Interviewer: The target is a bacterial response regulator, a type of signalling protein, and the sequence shown may be one domain of it. The binder is an 85-residue minibinder.
Target sequence: MKTSLRALLVEDSEDDAMLVVRQLRDSGYTVTWERVETAGTMRAALDRRTWDIVICDYQLPSFDGLAALRLLHEAGLDLPVIIVSGTIGEDIAVGAMKAGAHDYLMKGQLARLAPAVERELREAASRRERRLVG
Starting design: SNGHWNPPDEMYEDMVKLLKLLRKEGNKESGAQIVVEMIRKILAGEPPSEVKKIAKKYNVKPEVEKDMLKVYKKWPKAREEALAQ

Backbone model:
């Protein structure tokens, strides 16, 4: 039995979203996913169902990774967020971490995505377990 | 957010400077991942010995590894002091 994963993809490129999904499926996940590219569609997706993880392009024309992080905070959701970027910038990765992202990857290094997802899911489960005990 | 310690801007500024050095010294594509791993470990309170593991993983030059350590070790004590309040 494959592990189920509900992944919300904040991404304006359908092709890039499919590369992410394919990488996760190749790593053994049964992936349920939705692609959103605006704050409104992201908010609607969060309201419609629960998600395990958010995978977010850092720079979109009108809705960047910082805005996505803020939207999650406003919704009171403790979801792992992994930022994925196609741009090498001196402070893009650091800026993402400063803003609260849990990990950052380059789109050219998606082979590292599944290990990062596994770690973040494990850490999120640990946070939920601590809340139940405490 | 880790919910415990909000590092000062200086920590992130140090990481930006280190990223520039890493990219210049042979880690152009891996530099971002190196500093991200350093930030994650600093926030988790991991010891400075973790720097050697990161440097080995990404084949960082020994002289640059010294700079990674210099940046890293500034912050575990600052974190400890902030959490002791």
């Amino acid at each position: 039995m494959k592990t189920s994963l509900r992944a919300l993809l904040v991404e304006d490129s359908e092709d890039d979203a499919m590369l992410v999904v394919r990488q996760l499926r190749d790593s053994g996940y049964t992936v349920t996913w939705e692609r959103v590219e605006t704050a409104g569609t992201m908010r609607a997706a969060l309201d419609r169902r629960t998600w395990d993880i958010v995978i977010c392009d850092y720079q979109l024309p009108s809705f960047d990774g910082l805005a996505a992080l803020r939207l999650l905070h406003e919704a009171g959701l403790d979801l792992p967020v992994i930022i994925v970027s196609g741009t090498i910038g001196e402070d893009i990765a650091v800026g993402a971490m400063k803003a609260g992202a849990h990990d950052y990857l380059m789109k050219g290094q998606l082979a590292r995505l599944a290990p990062a997802v596994e770690r973040e899911l494990r850490e999120a489960a640990s946070r939920r377990e601590r809340r139940l005990v405490g | 957010s880790n919910g415990h310690w909000n590092p000062p801007d200086e920590m992130y500024e140090d990481m930006v400077k280190l990223l520039k050095l890493l990219r210049k010294e042979g880690n152009k594509e891996s530099g971002a991942q190196i500093v991200v791993e350093m930030i994650r470990k600093i926030l988790a309170g991991e010891p400075p010995s973790e720097v050697k593991k990161i440097a080995k993983k990404y084949n960082v030059k020994p002289e640059v590894e010294k700079d990674m350590l210099k940046v890293y070790k500034k912050w575990p004590k600052a974190r400890e002091e902030a959490l002791a309040q």
Where does the binder sit?

Designer: Mostly against one target helix, from Glu90 to Lys98. The site also takes in strand residues Asp103 and Tyr104, nearby loops, and helix residues Arg112, Arg119 and Glu120. The binder's first helix brings Asp9 to Lys98 as a salt bridge, Tyr12 to Val94 and Lys98, Met15 to Val94, Val16 to Asp91 and Val94, and Lys20 to Glu90. Its second helix brings Val36 and Ile39 to Met97, with Val36 also on Tyr104 and Ile39 on Val94. The structures and the outcomes here are all computed; nobody has measured the binding.

Interviewer: Trial 1 is Q33L, on the second helix. What happens?

Designer: The change is predicted to leave the complex about as stable as before, so the starting design remains the parent. Gln33 hydrogen-bonds to the target's Arg112 and to the backbone of Tyr104, and rests on Leu105. Leu33 keeps only packing against Arg112. Elsewhere, binder Arg23 gains contact with Glu90 and Arg40 with Asp103. Those gains may offset the lost hydrogen bonds.

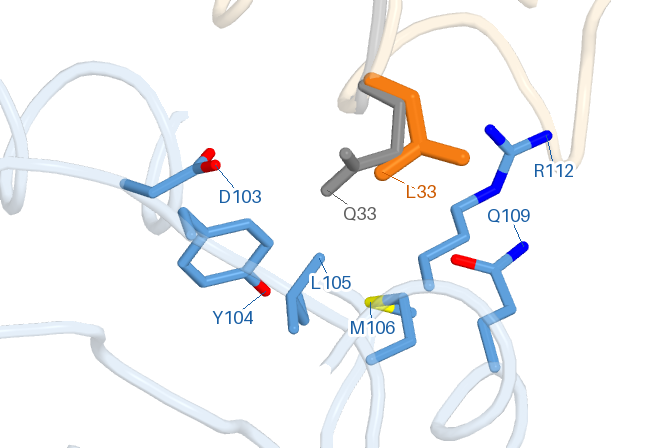
Q33L, with the old side chain in gray, the new one in orange and target residues including Tyr104, Leu105 and Arg112 in blue. These views use one predicted model apiece and draw its polar contacts as dashes; the description keeps to bonds found in a majority of the models.

Interviewer: Trial 2 is R40F, further along that helix.

Designer: It is predicted to destabilize the complex severely, and the parent stays. Arg40 lies along the target's Met97, with its positive charge near that of Arg119. Removing a like charge might sound helpful, but with Phe40 the model can't settle on a way to dock the binder. Perhaps this spot needs a charged, flexible chain more than an aromatic one, though the parent's contacts alone don't show why.

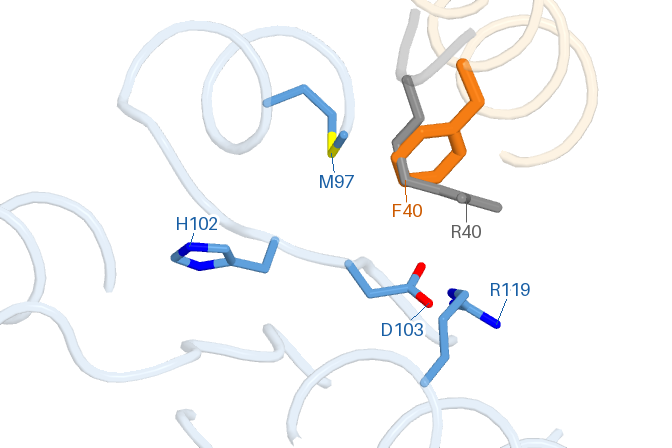
R40F beside target residues Met97, His102, Asp103 and Arg119.

Interviewer: Trial 3 combines L19M, K20R, I39V and R40M.

Designer: Together they strongly destabilize the complex, by prediction, and the parent is kept. Leu19 only grazes Glu90 and Asp91, Lys20 lies against Glu90, and Ile39 covers Val94 and Met97. The variant has no reliable docked position, so its new contacts can't be read. Arg40 loses its charge again, but the blame can't be divided among four changes.

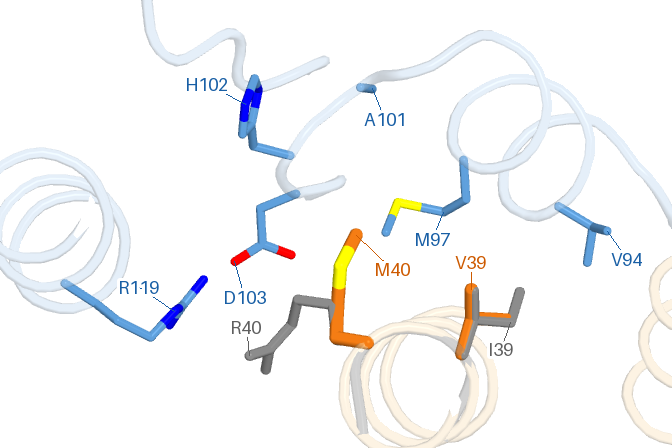
R40M and I39V laid onto the parent's pose, near target residues Val94, Met97, Asp103 and Arg119.

Interviewer: Trial 4 is a single change on the first helix, M15I.

Designer: The prediction is a large loss of stability, so the parent is unchanged. Met15 packs against the target's Val94. Isoleucine is also hydrophobic, yet the model loses its confident placement of the binder. The shorter, branched side chain may fit less well here, but one lost contact hardly accounts for so large an effect.

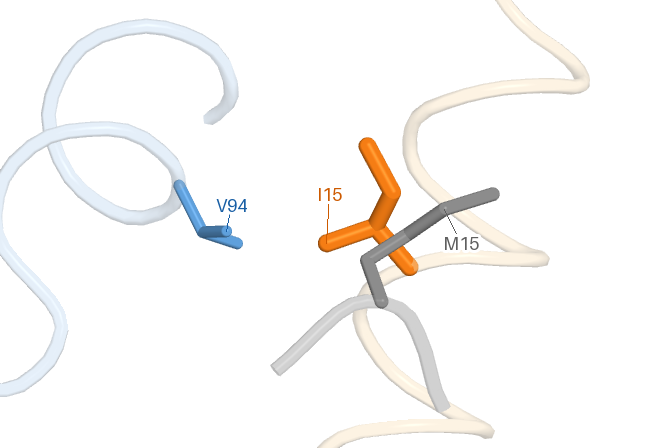
M15I facing target residue Val94.

Interviewer: Trial 5, A32V, adds bulk on the second helix.

Designer: No real shift in stability is predicted, and the parent holds its place. Ala32 has only slight contact with the target's Ala93 and Tyr104, while Val32 packs properly on Tyr104. Arg23 also forms a salt bridge with Glu90, but Val36 loses its contact with Tyr104. The larger side chain may simply take over Val36's share of that tyrosine.

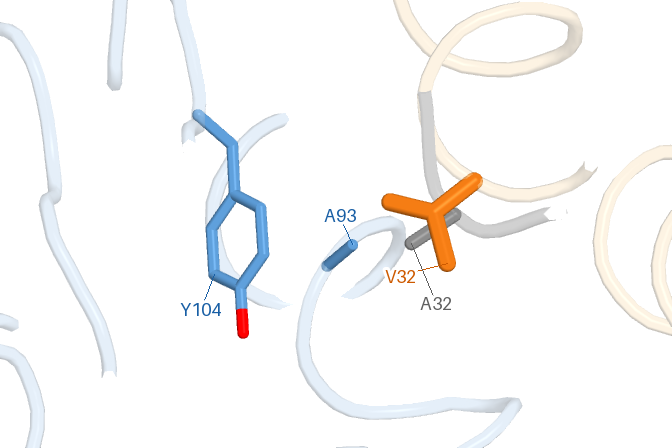
A32V beside target residues Ala93 and Tyr104.

Interviewer: Trial 6 is E29D, in the loop between the first two helices.

Designer: This one is predicted to be neutral, and the parent carries on. Neither Glu29 nor Asp29 makes a lasting contact with the target. The charge is also the same, so little change is what one would expect.

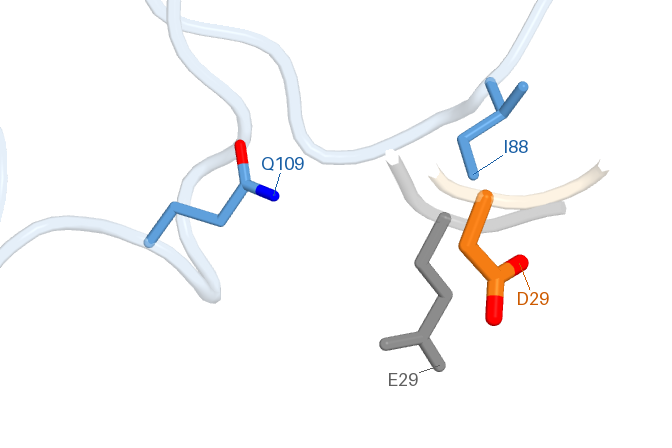
E29D near target residues Ile88 and Gln109.

Interviewer: Trial 7 brings E29Y, I39A, R40H and Y58V together.

Designer: The set is predicted to destabilize the complex by a wide margin, leaving the parent in place. Ile39 packs on Val94 and Met97, and alanine offers much less surface for that. Tyr58, on the third helix, gives up its hydrogen bond to Arg112 when it becomes valine. Arg40 changes too, and no trustworthy docked model remains, so the damage can't be assigned to any one of them.

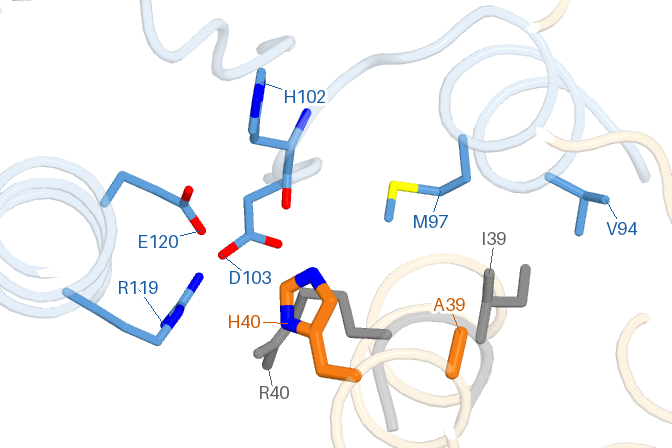
R40H and I39A laid onto the parent's pose, near target residues Val94, Met97, Asp103 and Arg119.

Interviewer: Trial 8 is Y12Q, V16I, R40W and K57Y.

Designer: Another severe destabilization is predicted, and the parent survives. Tyr12 covers Val94 and Lys98, a hydrophobic and aromatic role that polar glutamine fills poorly. Val16 touches Asp91 and Val94, while Lys57 sits near the like charge of Arg112. The model has no dependable arrangement for the variant, so the separate effects stay unknown.

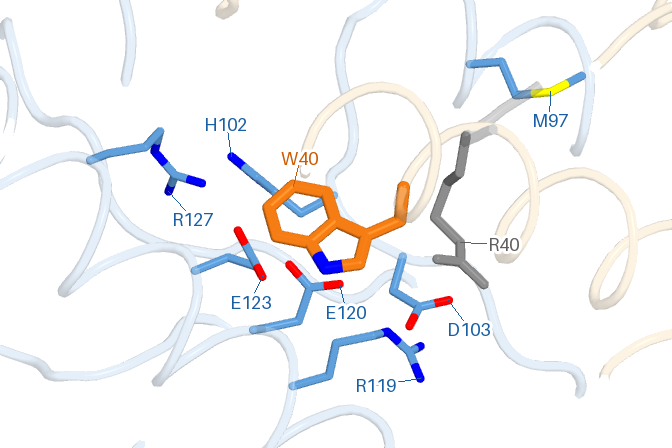
R40W beside target residues including Met97, Asp103, Arg119 and Glu120.

Interviewer: Trial 9 returns to a single change, R40A.

Designer: It too is predicted to be strongly destabilizing, and the parent is retained. Alanine removes both the charge and nearly all the length of Arg40, including its packing on Met97. Again the binder can't be placed with confidence. As phenylalanine also fails in the predictions, bulk alone doesn't seem to replace arginine.

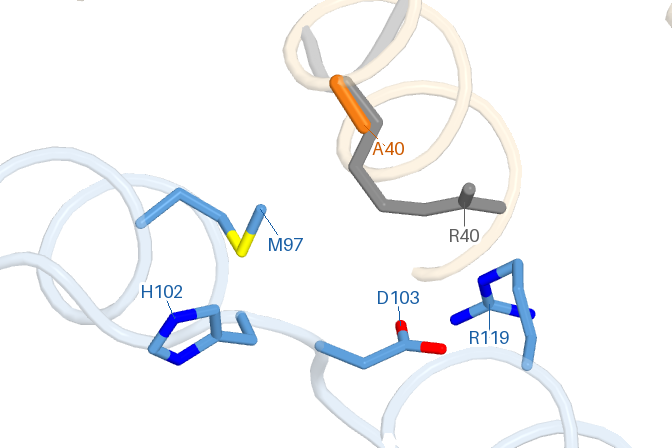
R40A laid onto the parent's pose, near target residues Met97, His102, Asp103 and Arg119.

Interviewer: Trial 10 has L19M, K20S, V36Q and R40W.

Designer: The combination is expected to destabilize the complex greatly, so the parent stands. Val36 packs on the target's Met97 and Tyr104, and glutamine puts a polar group in that hydrophobic spot. Serine also removes Lys20's positive charge beside Glu90. Both could hurt, but the Arg40 change comes with them and the predicted docking is unreliable.

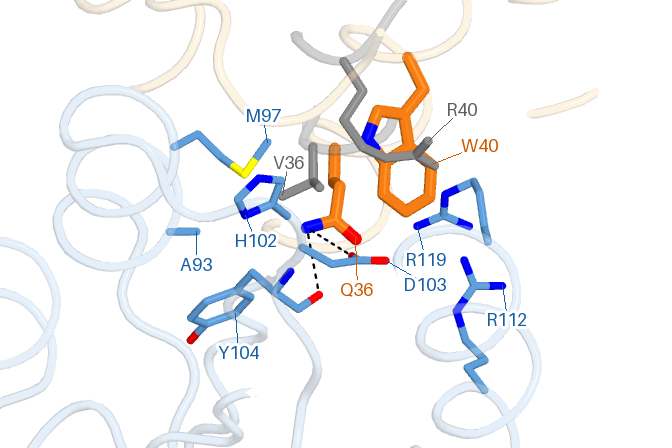
R40W and V36Q near target residues including Met97, Asp103, Tyr104 and Arg119.

Interviewer: Trial 11 is V16N, E29R, R40E and Y58R.

Designer: It is predicted to destabilize the complex, though less drastically than the other sets containing an Arg40 change, and the parent remains. This time the contacts can be read. Glu40 sits near the like charges of Asp103 and Glu120, and Arg58 near that of Arg112. Asn16 keeps Val94 but loses Asp91, and Arg29 just brushes Ile88. The new like-charge pairs probably contribute, in shares that can't be separated.

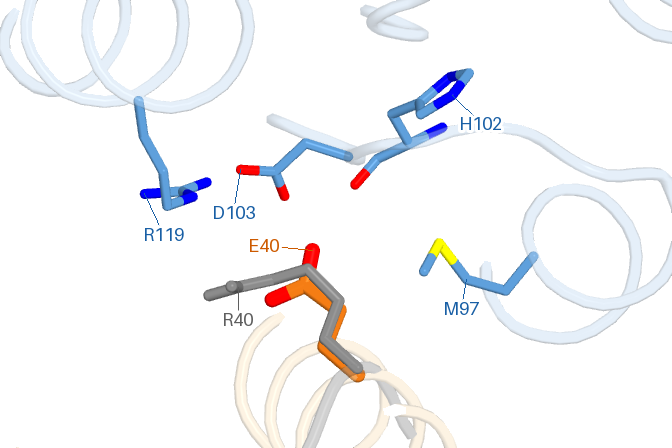
R40E beside target residues Met97, His102, Asp103 and Arg119.

Interviewer: Trial 12 is L19G, putting glycine in the first helix.

Designer: This change is predicted to stabilize the complex, and L19G becomes the new parent. Leu19 touches Glu90 and Asp91 only lightly, and Gly19 still grazes Glu90. The gains are next door: Lys20 forms a salt bridge with Asp91, Arg23 forms one with Glu90, and Ala32 packs on Glu90. Losing the bulky side chain may let these neighbors come closer. Glycine often weakens helices, a cost the contacts don't reveal.

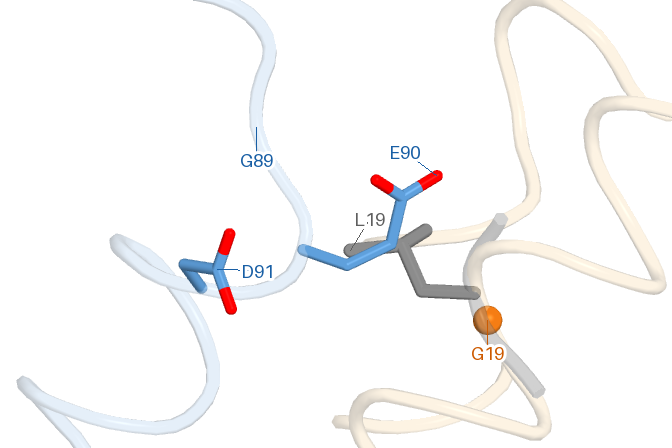
L19G near target residues Gly89, Glu90 and Asp91.

Interviewer: Trial 13 builds on that parent with E25K, G31S, K52E and N59K.

Designer: Predicted stability hardly moves, and the L19G parent is kept. Gly31 only skims Glu90, whereas Ser31 hydrogen-bonds to it. Against that, Lys20 loses its salt bridge with Asp91. The other three positions have no steady target contact before or after. One polar contact gained and one lost could plausibly balance out.

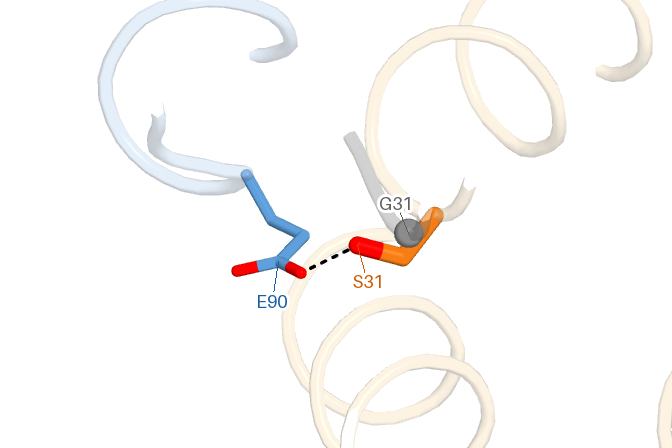
G31S beside target residue Glu90.

Interviewer: Trial 14 is D9T, K20R, V36F and R40Y.

Designer: A very large destabilization is predicted, and the parent doesn't change. In this parent, Arg40 has a salt bridge with Asp103 and also packs on Met97 and Arg119, while Val36 reaches Ala93, Met97 and Tyr104. Tyr40 can't supply the positive charge, and Thr9 can't supply the negative charge that pairs Asp9 with Lys98. Those losses are plausible causes, but the variant has no confident docked structure to test them against.

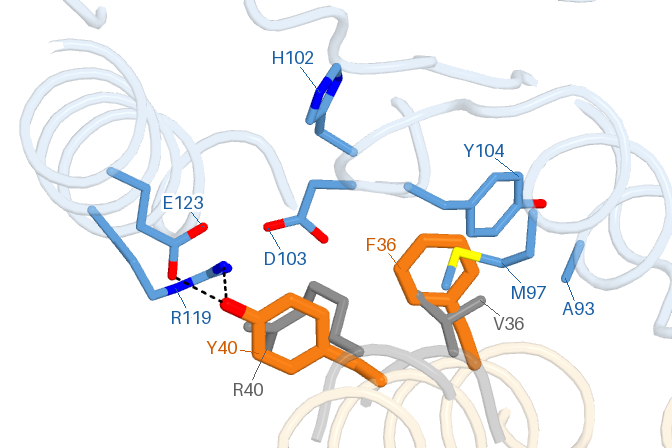
V36F and R40Y near target residues including Met97, Asp103, Tyr104 and Arg119.

Interviewer: Trial 15 is G31S, K57E, Y58H and L69E.

Designer: Together these are predicted to stabilize the complex, and the combined design becomes the parent. Lys57 had its positive charge near Arg112; Glu57 carries the opposite charge, though it touches that arginine only faintly. His58 gives up Tyr58's hydrogen bond and merely brushes Arg112. Ser31 still just grazes Glu90, and position 69 doesn't meet the target. Easing the repulsion at Arg112 is a reasonable guess, but the credit can't be split.

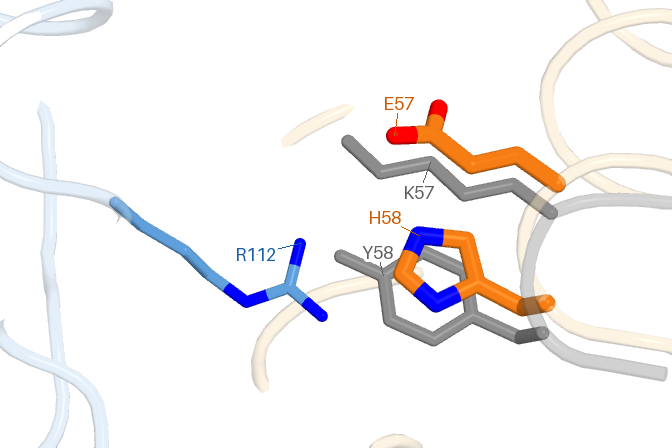
K57E and Y58H beside target residue Arg112.

Interviewer: Trial 16 is N2E, E29T, V35R and V36T.

Designer: This set is predicted to be heavily destabilizing, so the trial 15 design stays the parent. That is despite new contacts: Arg35 forms a salt bridge with Asp91 and hydrogen-bonds to the backbone of Glu90, and Glu2 brushes Arg127 and Arg130. Thr36 keeps Met97 and Tyr104 but loses Ala93. Val16 also loses Asp91, and Arg40 loses its packing on Met97 and Asp103. Those losses may outweigh the gains, though the contacts don't explain the full size of the drop.

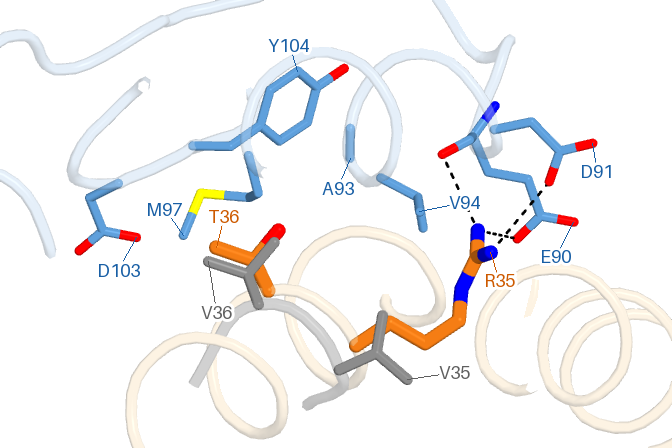
V36T and V35R near target residues including Glu90, Asp91, Met97 and Tyr104.

Interviewer: Which design stands at the end?

Designer: The trial 15 design. It carries L19G, G31S, K57E, Y58H and L69E, and is predicted to form a far more stable complex than the starting design.
Final design: SNGHWNPPDEMYEDMVKLGKLLRKEGNKESSAQIVVEMIRKILAGEPPSEVKKIAKEHNVKPEVEKDMEKVYKKWPKAREEALAQ

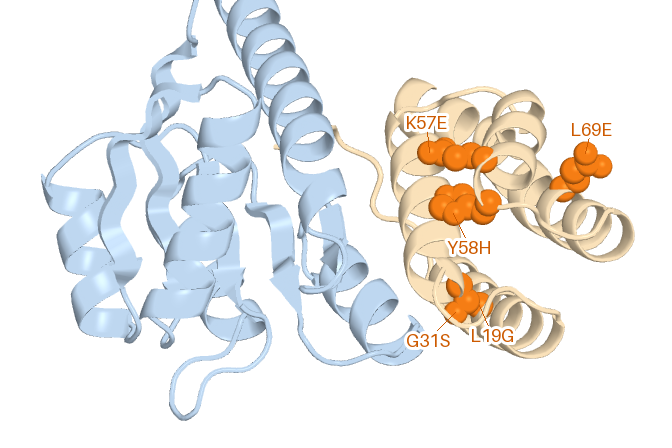
The whole final complex, with the target in pale blue, the binder in pale orange, and the side chains that differ from the start as orange spheres.

Interviewer: So what does this target want from a binder?

Designer: The predictions favor two helices laid against the target's Glu90 to Lys98 helix. At its center, Val94 and Met97 call for hydrophobic side chains: Tyr12, Met15, Val16, Val36 and Ile39. Met15 is the best tested of these, since isoleucine alone is predicted to fail there. The others were changed only within groups, so the case for each is weaker.

Around that center, charge matters. Glu90 and Asp91 suit positive residues such as Lys20 and Arg23, and Lys98 suits Asp9. Arg40 is the position to leave alone: phenylalanine and alanine each fail by themselves in the predictions, and every group that replaces it does worse than its parent. Its salt bridge with Asp103 in the final model offers a likely reason.

Small residues seem welcome near Glu90, where Gly19 is favored on its own. Near Arg112, avoiding extra positive charge looks sensible, but that rests on grouped changes. And a new contact isn't proof of improvement: Arg35 gains a salt bridge in a design predicted to be much less stable.